Student: The target is an ACT domain-containing protein from Alphaproteobacteria.

Target sequence: MRAERLTPSTASVCSVETPSPVACFSIQADADPSVMPRVLELFAKRGMIPLRWHADLGGRRRDELTIDLQVDGLDRSKAEQIANAIRQMVAVVNVLTSEKSYA

Starting minibinder: SSELEERLSRIIRFIQRYIEFHKIEDEEEVREILRRILKQEGIEISEERFQMMLSELLAFQQRAIEERAQ

A model of the two together, with the target as the first chain:
């Protein structure tokens, strides 16, 4: 399913194409050193570098890993595919995604 | 139980990070996310406790919105 372009300003040449939205991921995991490399590998094997990557160890024992990242160039289907792969990792507890569109 | 309270606290912190990072401004989205995560983790809580957790998340959301406006 292709997103529809809503902004009129620069459409004079390209009539209807919209840029891919930015995919945003939030990942909650147990603190396991393998999680961050494995998440990055999922993007690297697709030739992608996250636009933004932020990770924290939290919780009373520093046992709660949270990763927040953004990637452009992913459609919704591909983003869901990657989210599902992340959910299959043993240490991963939750994954939430959203999309942002920029004009 | 103490174990349940720890799980609920982790859920609150995770959703707060989600609100901040994804810049979530829709209150209904916060409610839906809380409901979905509790269901996925198999946690049942009273409606009163759900509303208390939701109120905490919405207060956080409002503060995040105000902070971005500065």
């Amino acid at each position: 399913m292709r997103a529809e372009r809503l902004t009129p300003s620069t459409a004079s040449v390209c009539s209807v194409e919209t840029p891919s939205p930015v995919a945003c991921f939030s990942i909650q995991a147990d603190a396991d050193p393998s999680v961050m490399p494995r998440v990055l590998e999922l993007f690297a094997k697709r030739g992608m570098i996250p636009l933004r990557w932020h990770a924290d160890l939290g919780g009373r024992r520093r046992d709660e890993l949270t990763i927040d990242l953004q990637v452009d160039g992913l459609d919704r289907s591909k983003a869901e595919q990657i989210a599902n792969a992340i959910r299959q990792m043993v240490a991963v507890v939750n994954v939430l995604t959203s999309e942002k569109s920029y004009a | 139980s103490s174990e349940l309270e720890e799980r609920l606290s982790r859920i609150i912190r995770f959703i707060q990070r989600y609100i901040e990072f994804h810049k979530i401004e829709d209150e209904e989205e916060v409610r839906e996310i809380l409901r979905r995560i509790l269901k996925q983790e198999g946690i049942e809580i009273s409606e009163e406790r759900f509303q208390m957790m939701l109120s905490e998340l919405l207060a956080f959301q409002q503060r995040a919105i105000e902070e971005r406006a500065q």

Tutor: All structures and binding effects here are computed predictions, not laboratory measurements.

Student: What does the binder swap F14->Y do to binding strength?

Tutor: Predicted strength decreases. F14, in the binder's first helix, rests against target S26, I27, Q28, N94 and L96. Tyrosine's extra hydroxyl may fit poorly there, but this candidate cannot be placed reliably enough to tell.

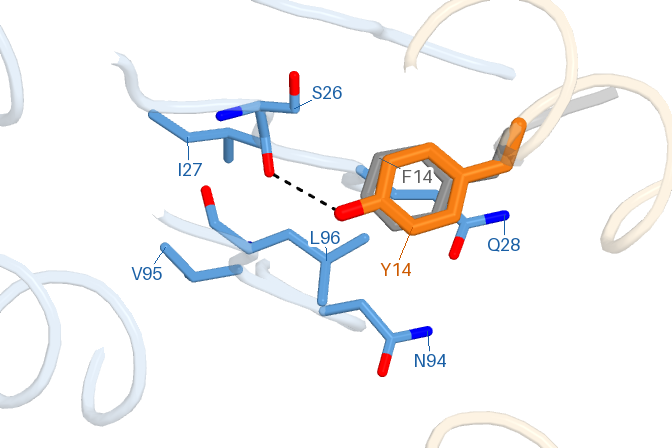
F14->Y near target S26, I27, Q28, N94 and L96, with the old side chain gray, the new one orange and target residues blue. Here and below, any dashes link polar atoms that lie close in one sampled model; the description keeps to bonds found in a majority of the models.

Student: Could F14->G with E41->D cost the binder some grip?

Tutor: Yes, the modelled grip loosens greatly. Glycine removes the ring, and shortening E41 in the second helix may break its hydrogen bond to target N94. The pose is uncertain, and the two effects cannot be separated.

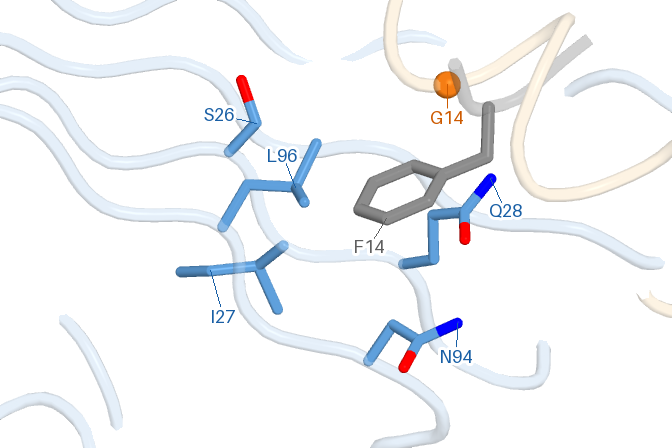
F14->G beside target S26, I27, Q28, N94 and L96.

Student: Is the effect of Y18->H on affinity positive, negative or null?

Tutor: Strongly positive in the prediction, so this becomes the baseline. In the first helix, tyrosine touches only target L96. As the binder shifts, histidine keeps that contact, reaches target C24 and hydrogen-bonds to S26 and S98. A smaller ring with polar nitrogens probably suits these serines.

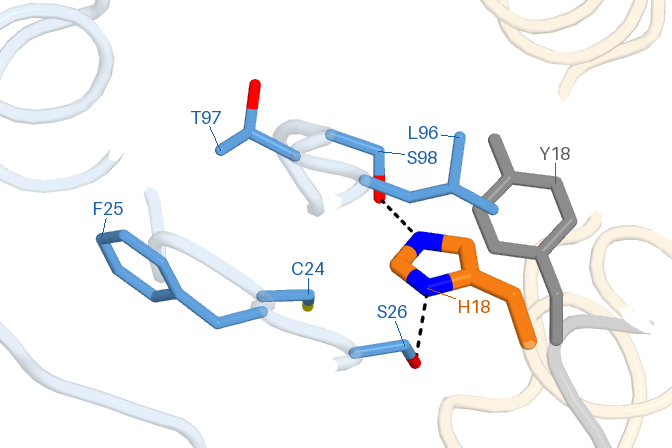
Y18->H among target C24, S26, L96 and S98.

Student: Would you expect I24->N to loosen the baseline's hold?

Tutor: Yes, it is expected to loosen. This binder loop residue grazes target C24 and S98 as isoleucine, and only S98 as asparagine. Such faint contacts hardly explain the loss.

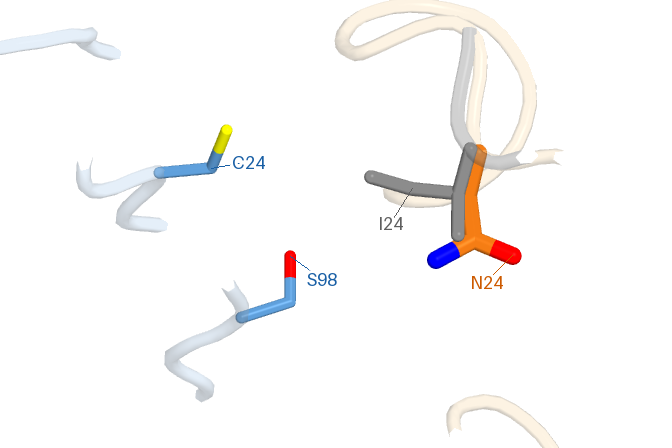
I24->N near target C24 and S98.

Student: Judge the candidate with H22->Y and I33->T: does binding drop?

Tutor: Yes, predicted binding drops sharply. H22, ending the binder's first helix, hydrogen-bonds to target S26, Q70 and the F25 backbone. Tyrosine keeps the backbone bond and adds another to target L69, but loses those to S26 and Q70. In the second helix, threonine retains target L96 but loses S98. Either swap could be responsible.

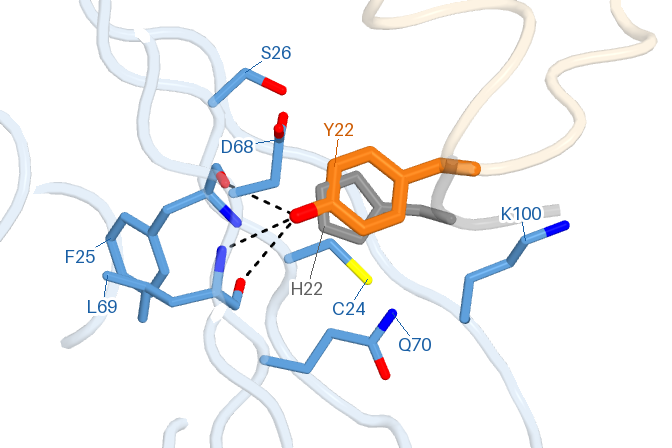
H22->Y among target F25, S26, L69 and Q70.

Student: How does H22->N alone affect binding strength?

Tutor: Computed strength decreases. Asparagine still touches target C24 and bonds to Q70, but loses histidine's bonds to F25 and S26 and its packing against D68 and L69. It seems too small to span the site.

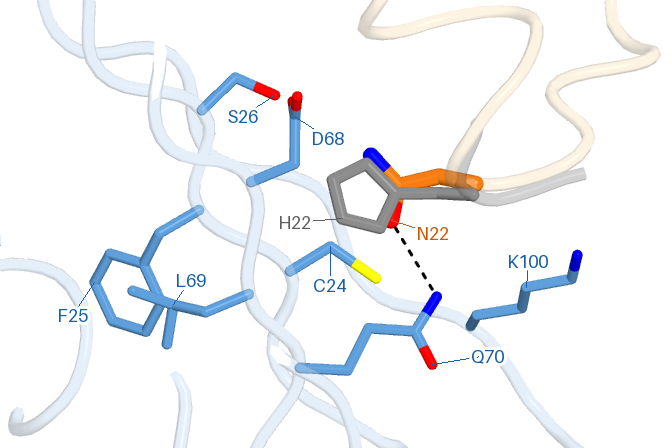
H22->N beside target C24, F25, S26 and Q70.

Student: Could Q40->E weaken the grip?

Tutor: No, the predicted grip stays about the same, and the baseline keeps Q40. Glutamine hydrogen-bonds to R87 on a target helix, whereas glutamate only brushes it. Offering an opposite charge brings no evident gain.

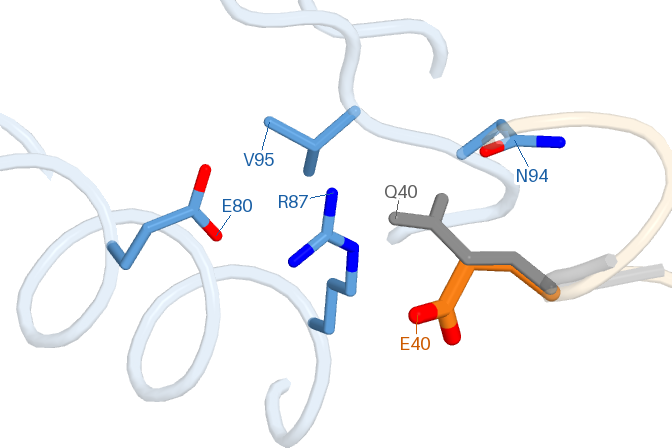
Q40->E near target R87 and N94.

Student: Is R17->A positive, negative or null for affinity?

Tutor: Roughly null, as modelled, so R17 stays. From the first helix, arginine forms salt bridges with target D56 and D68 and touches T66, while alanine scarcely reaches D68. New contacts, including a bridge from binder R13 to target E64, may compensate.

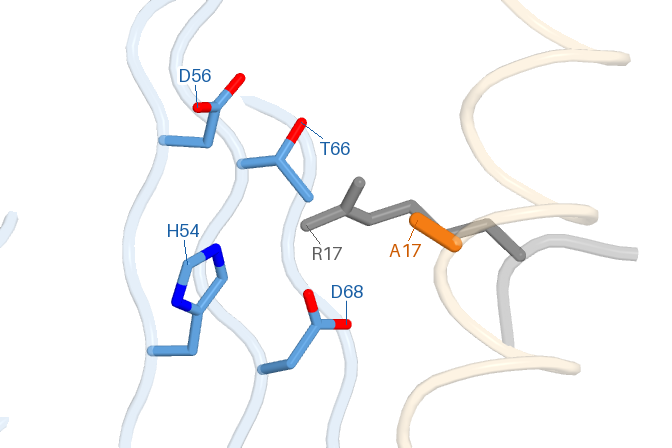
R17->A facing target D56, T66 and D68.

Student: Would you expect H22->E to loosen the hold?

Tutor: Yes, the predicted hold loosens greatly. The binder shifts, and glutamate touches target C24 and bonds to S98, giving up histidine's bonds to F25, S26 and Q70. A negative charge may also be unwelcome near target D68.

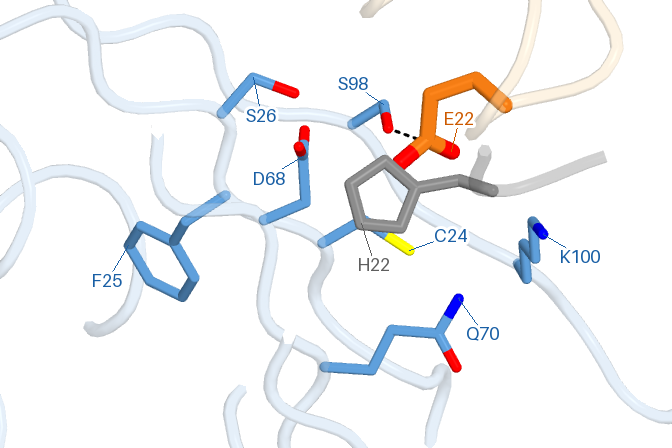
H22->E among target C24, S26, D68, Q70 and S98.

Student: Judge I24->Y with R36->S: does binding drop?

Tutor: Yes, it drops steeply in the prediction. Tyrosine settles against target S98, while binder E29 and I33 lose their contact with it. Serine, in the second helix, removes a positive charge near target R76 but finds no stable partner. The bulky loop residue may displace its neighbours, though neither swap is isolated.

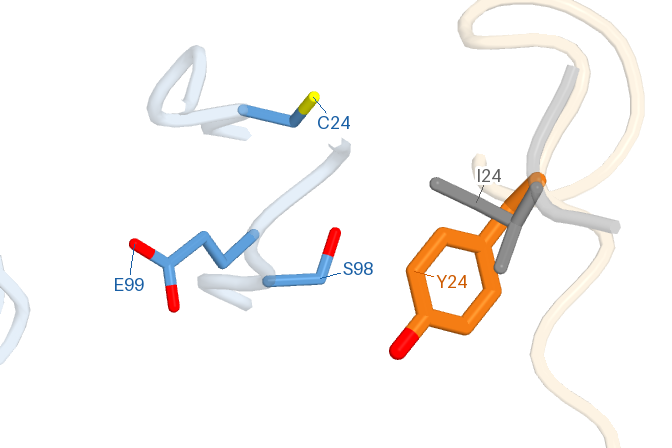
I24->Y near target C24, S98 and E99.

Student: What is the impact of R17->K with H18->N?

Tutor: Predicted binding strength decreases greatly. The binder shifts, and lysine keeps the salt bridge to target D56 but not D68. Asparagine holds target S26 but loses C24, L96 and S98. Since position 17 tolerates alanine, losing histidine is the likelier cause, though that is an inference.

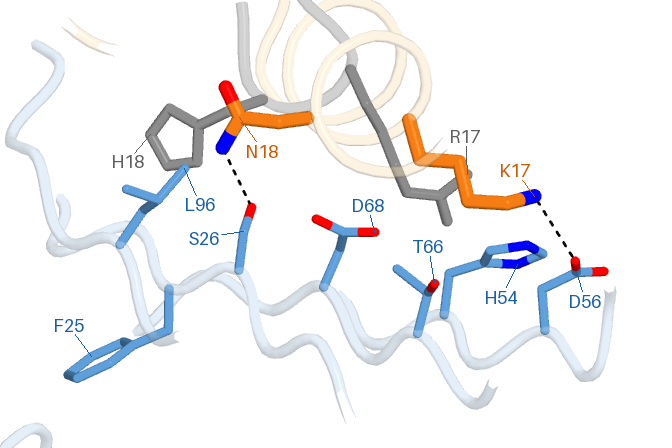
H18->N and R17->K beside target S26, D56, D68 and L96.

Student: Could F14->T cost some grip?

Tutor: Yes, the modelled grip loosens. Threonine keeps only target L96, giving up the ring's contacts with S26, I27, Q28 and N94. Binder I37 and E41 also lose touch with target N94. The small side chain probably leaves this patch underfilled.

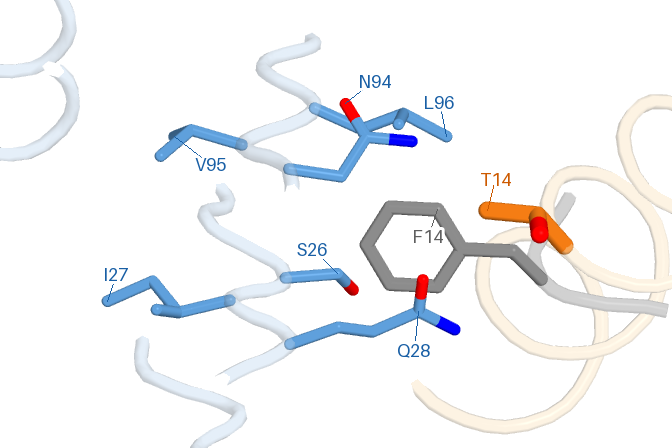
F14->T near target S26, I27, Q28, N94 and L96.

Student: Is the effect of I33->F positive, negative or null?

Tutor: Positive for predicted affinity, and this candidate becomes the baseline. Isoleucine touches target L96 and S98, and phenylalanine only L96. Its broad ring may cover that hydrophobic leucine better, and binder F14 and R17 also gain packing.

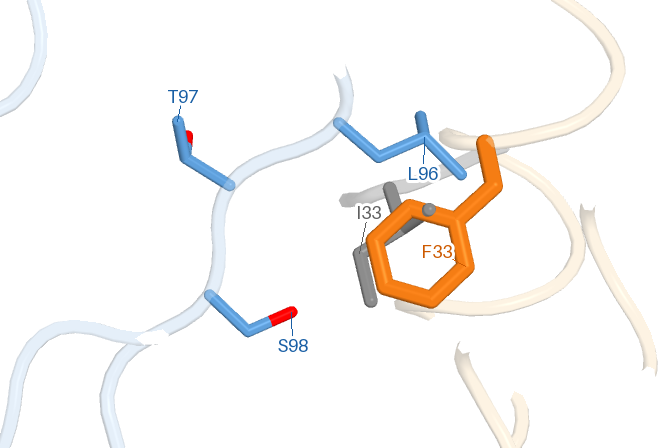
I33->F beside target L96, T97 and S98.

Student: Would you expect R10->H with F21->D to loosen the hold?

Tutor: Yes, the computed hold loosens greatly. Both sit in the first helix, and the pose moves: position 10 leaves target E64 for S26, Q28 and L96. Aspartate bridges to target R52 and bonds to Q70, but loses the ring's packing against H54 and D68. Binder F14 is displaced too. The new contacts apparently cannot compensate, and neither swap can be singled out.

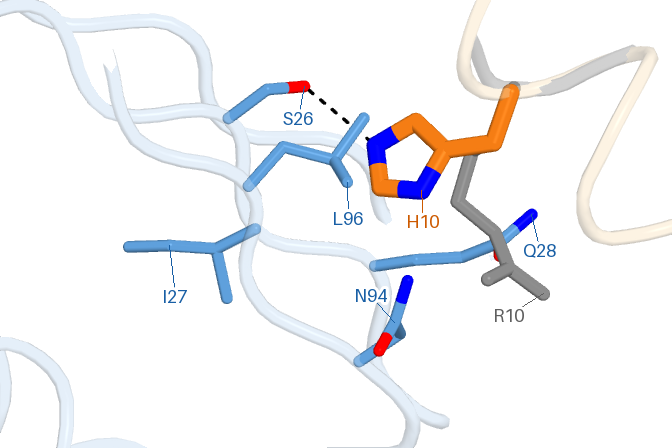
R10->H near target S26, Q28 and L96, with the old binder laid onto the new pose.

Student: Judge R36->S with I37->S: does binding drop?

Tutor: No, predicted binding climbs, and both join the baseline. Losing R36 removes a salt bridge to target E80 but also a like charge near R87, leaving a serine that grazes L96. Position 37 trades packing against target N94 and L96 for a hydrogen bond to N94. Binder Q40 gains bonds to target R87 and N94, while binder E41 loses its bond to N94. Smaller side chains may let the second helix settle, but the credit belongs to the pair.

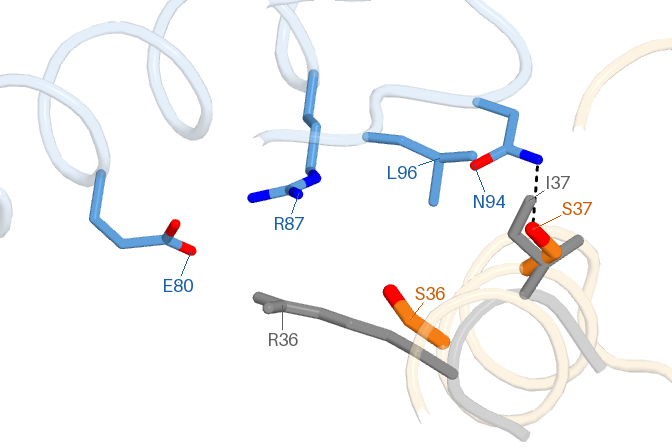
I37->S and R36->S near target E80, R87, N94 and L96.

Student: What does F21->K with S36->A do to binding strength?

Tutor: Predicted strength decreases. Lysine keeps the contact with target D68 but loses H54, and alanine loses serine's light touch on target L96. The missing ring seems the likelier cause, though the swaps come together.

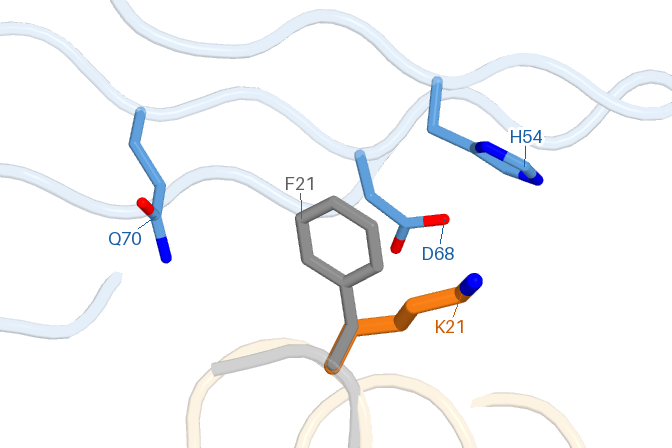
F21->K near target H54, D68 and Q70.

Student: Which candidate is best overall?

Tutor: The one carrying Y18->H, I33->F, R36->S and I37->S, predicted to bind far better than the start.

Its sequence: SSELEERLSRIIRFIQRHIEFHKIEDEEEVREFLRSSLKQEGIEISEERFQMMLSELLAFQQRAIEERAQ

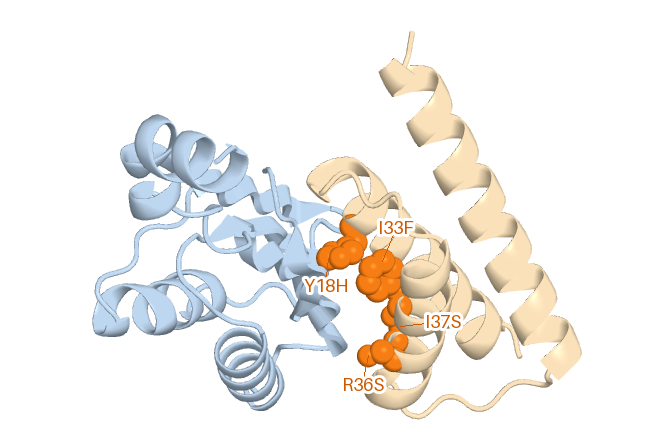
The final complex, with the target pale blue, the binder pale orange and side chains that differ from the start as orange spheres.

Student: What does this target want from a binder?

Tutor: The predictions favor rings lying against the target's strands, with hydrogen bonds alongside. On the binder, that means phenylalanine at 14 and 33 around target L96, and probably at 21 against target H54. Histidine is favored at 18, for target S26 and S98, and at 22, for target F25, S26 and Q70. Serines at binder 36 and 37 do well together, with Q40 reaching target R87 and N94, while the salt bridges of binder R17 appear dispensable.

The predictions disfavor shrinking binder F14 or adding a hydroxyl to it, replacing either histidine, and putting asparagine at 24. Tyrosine at 24, threonine at 33 and charge at 21 also look unfavorable, though that evidence comes only from paired swaps.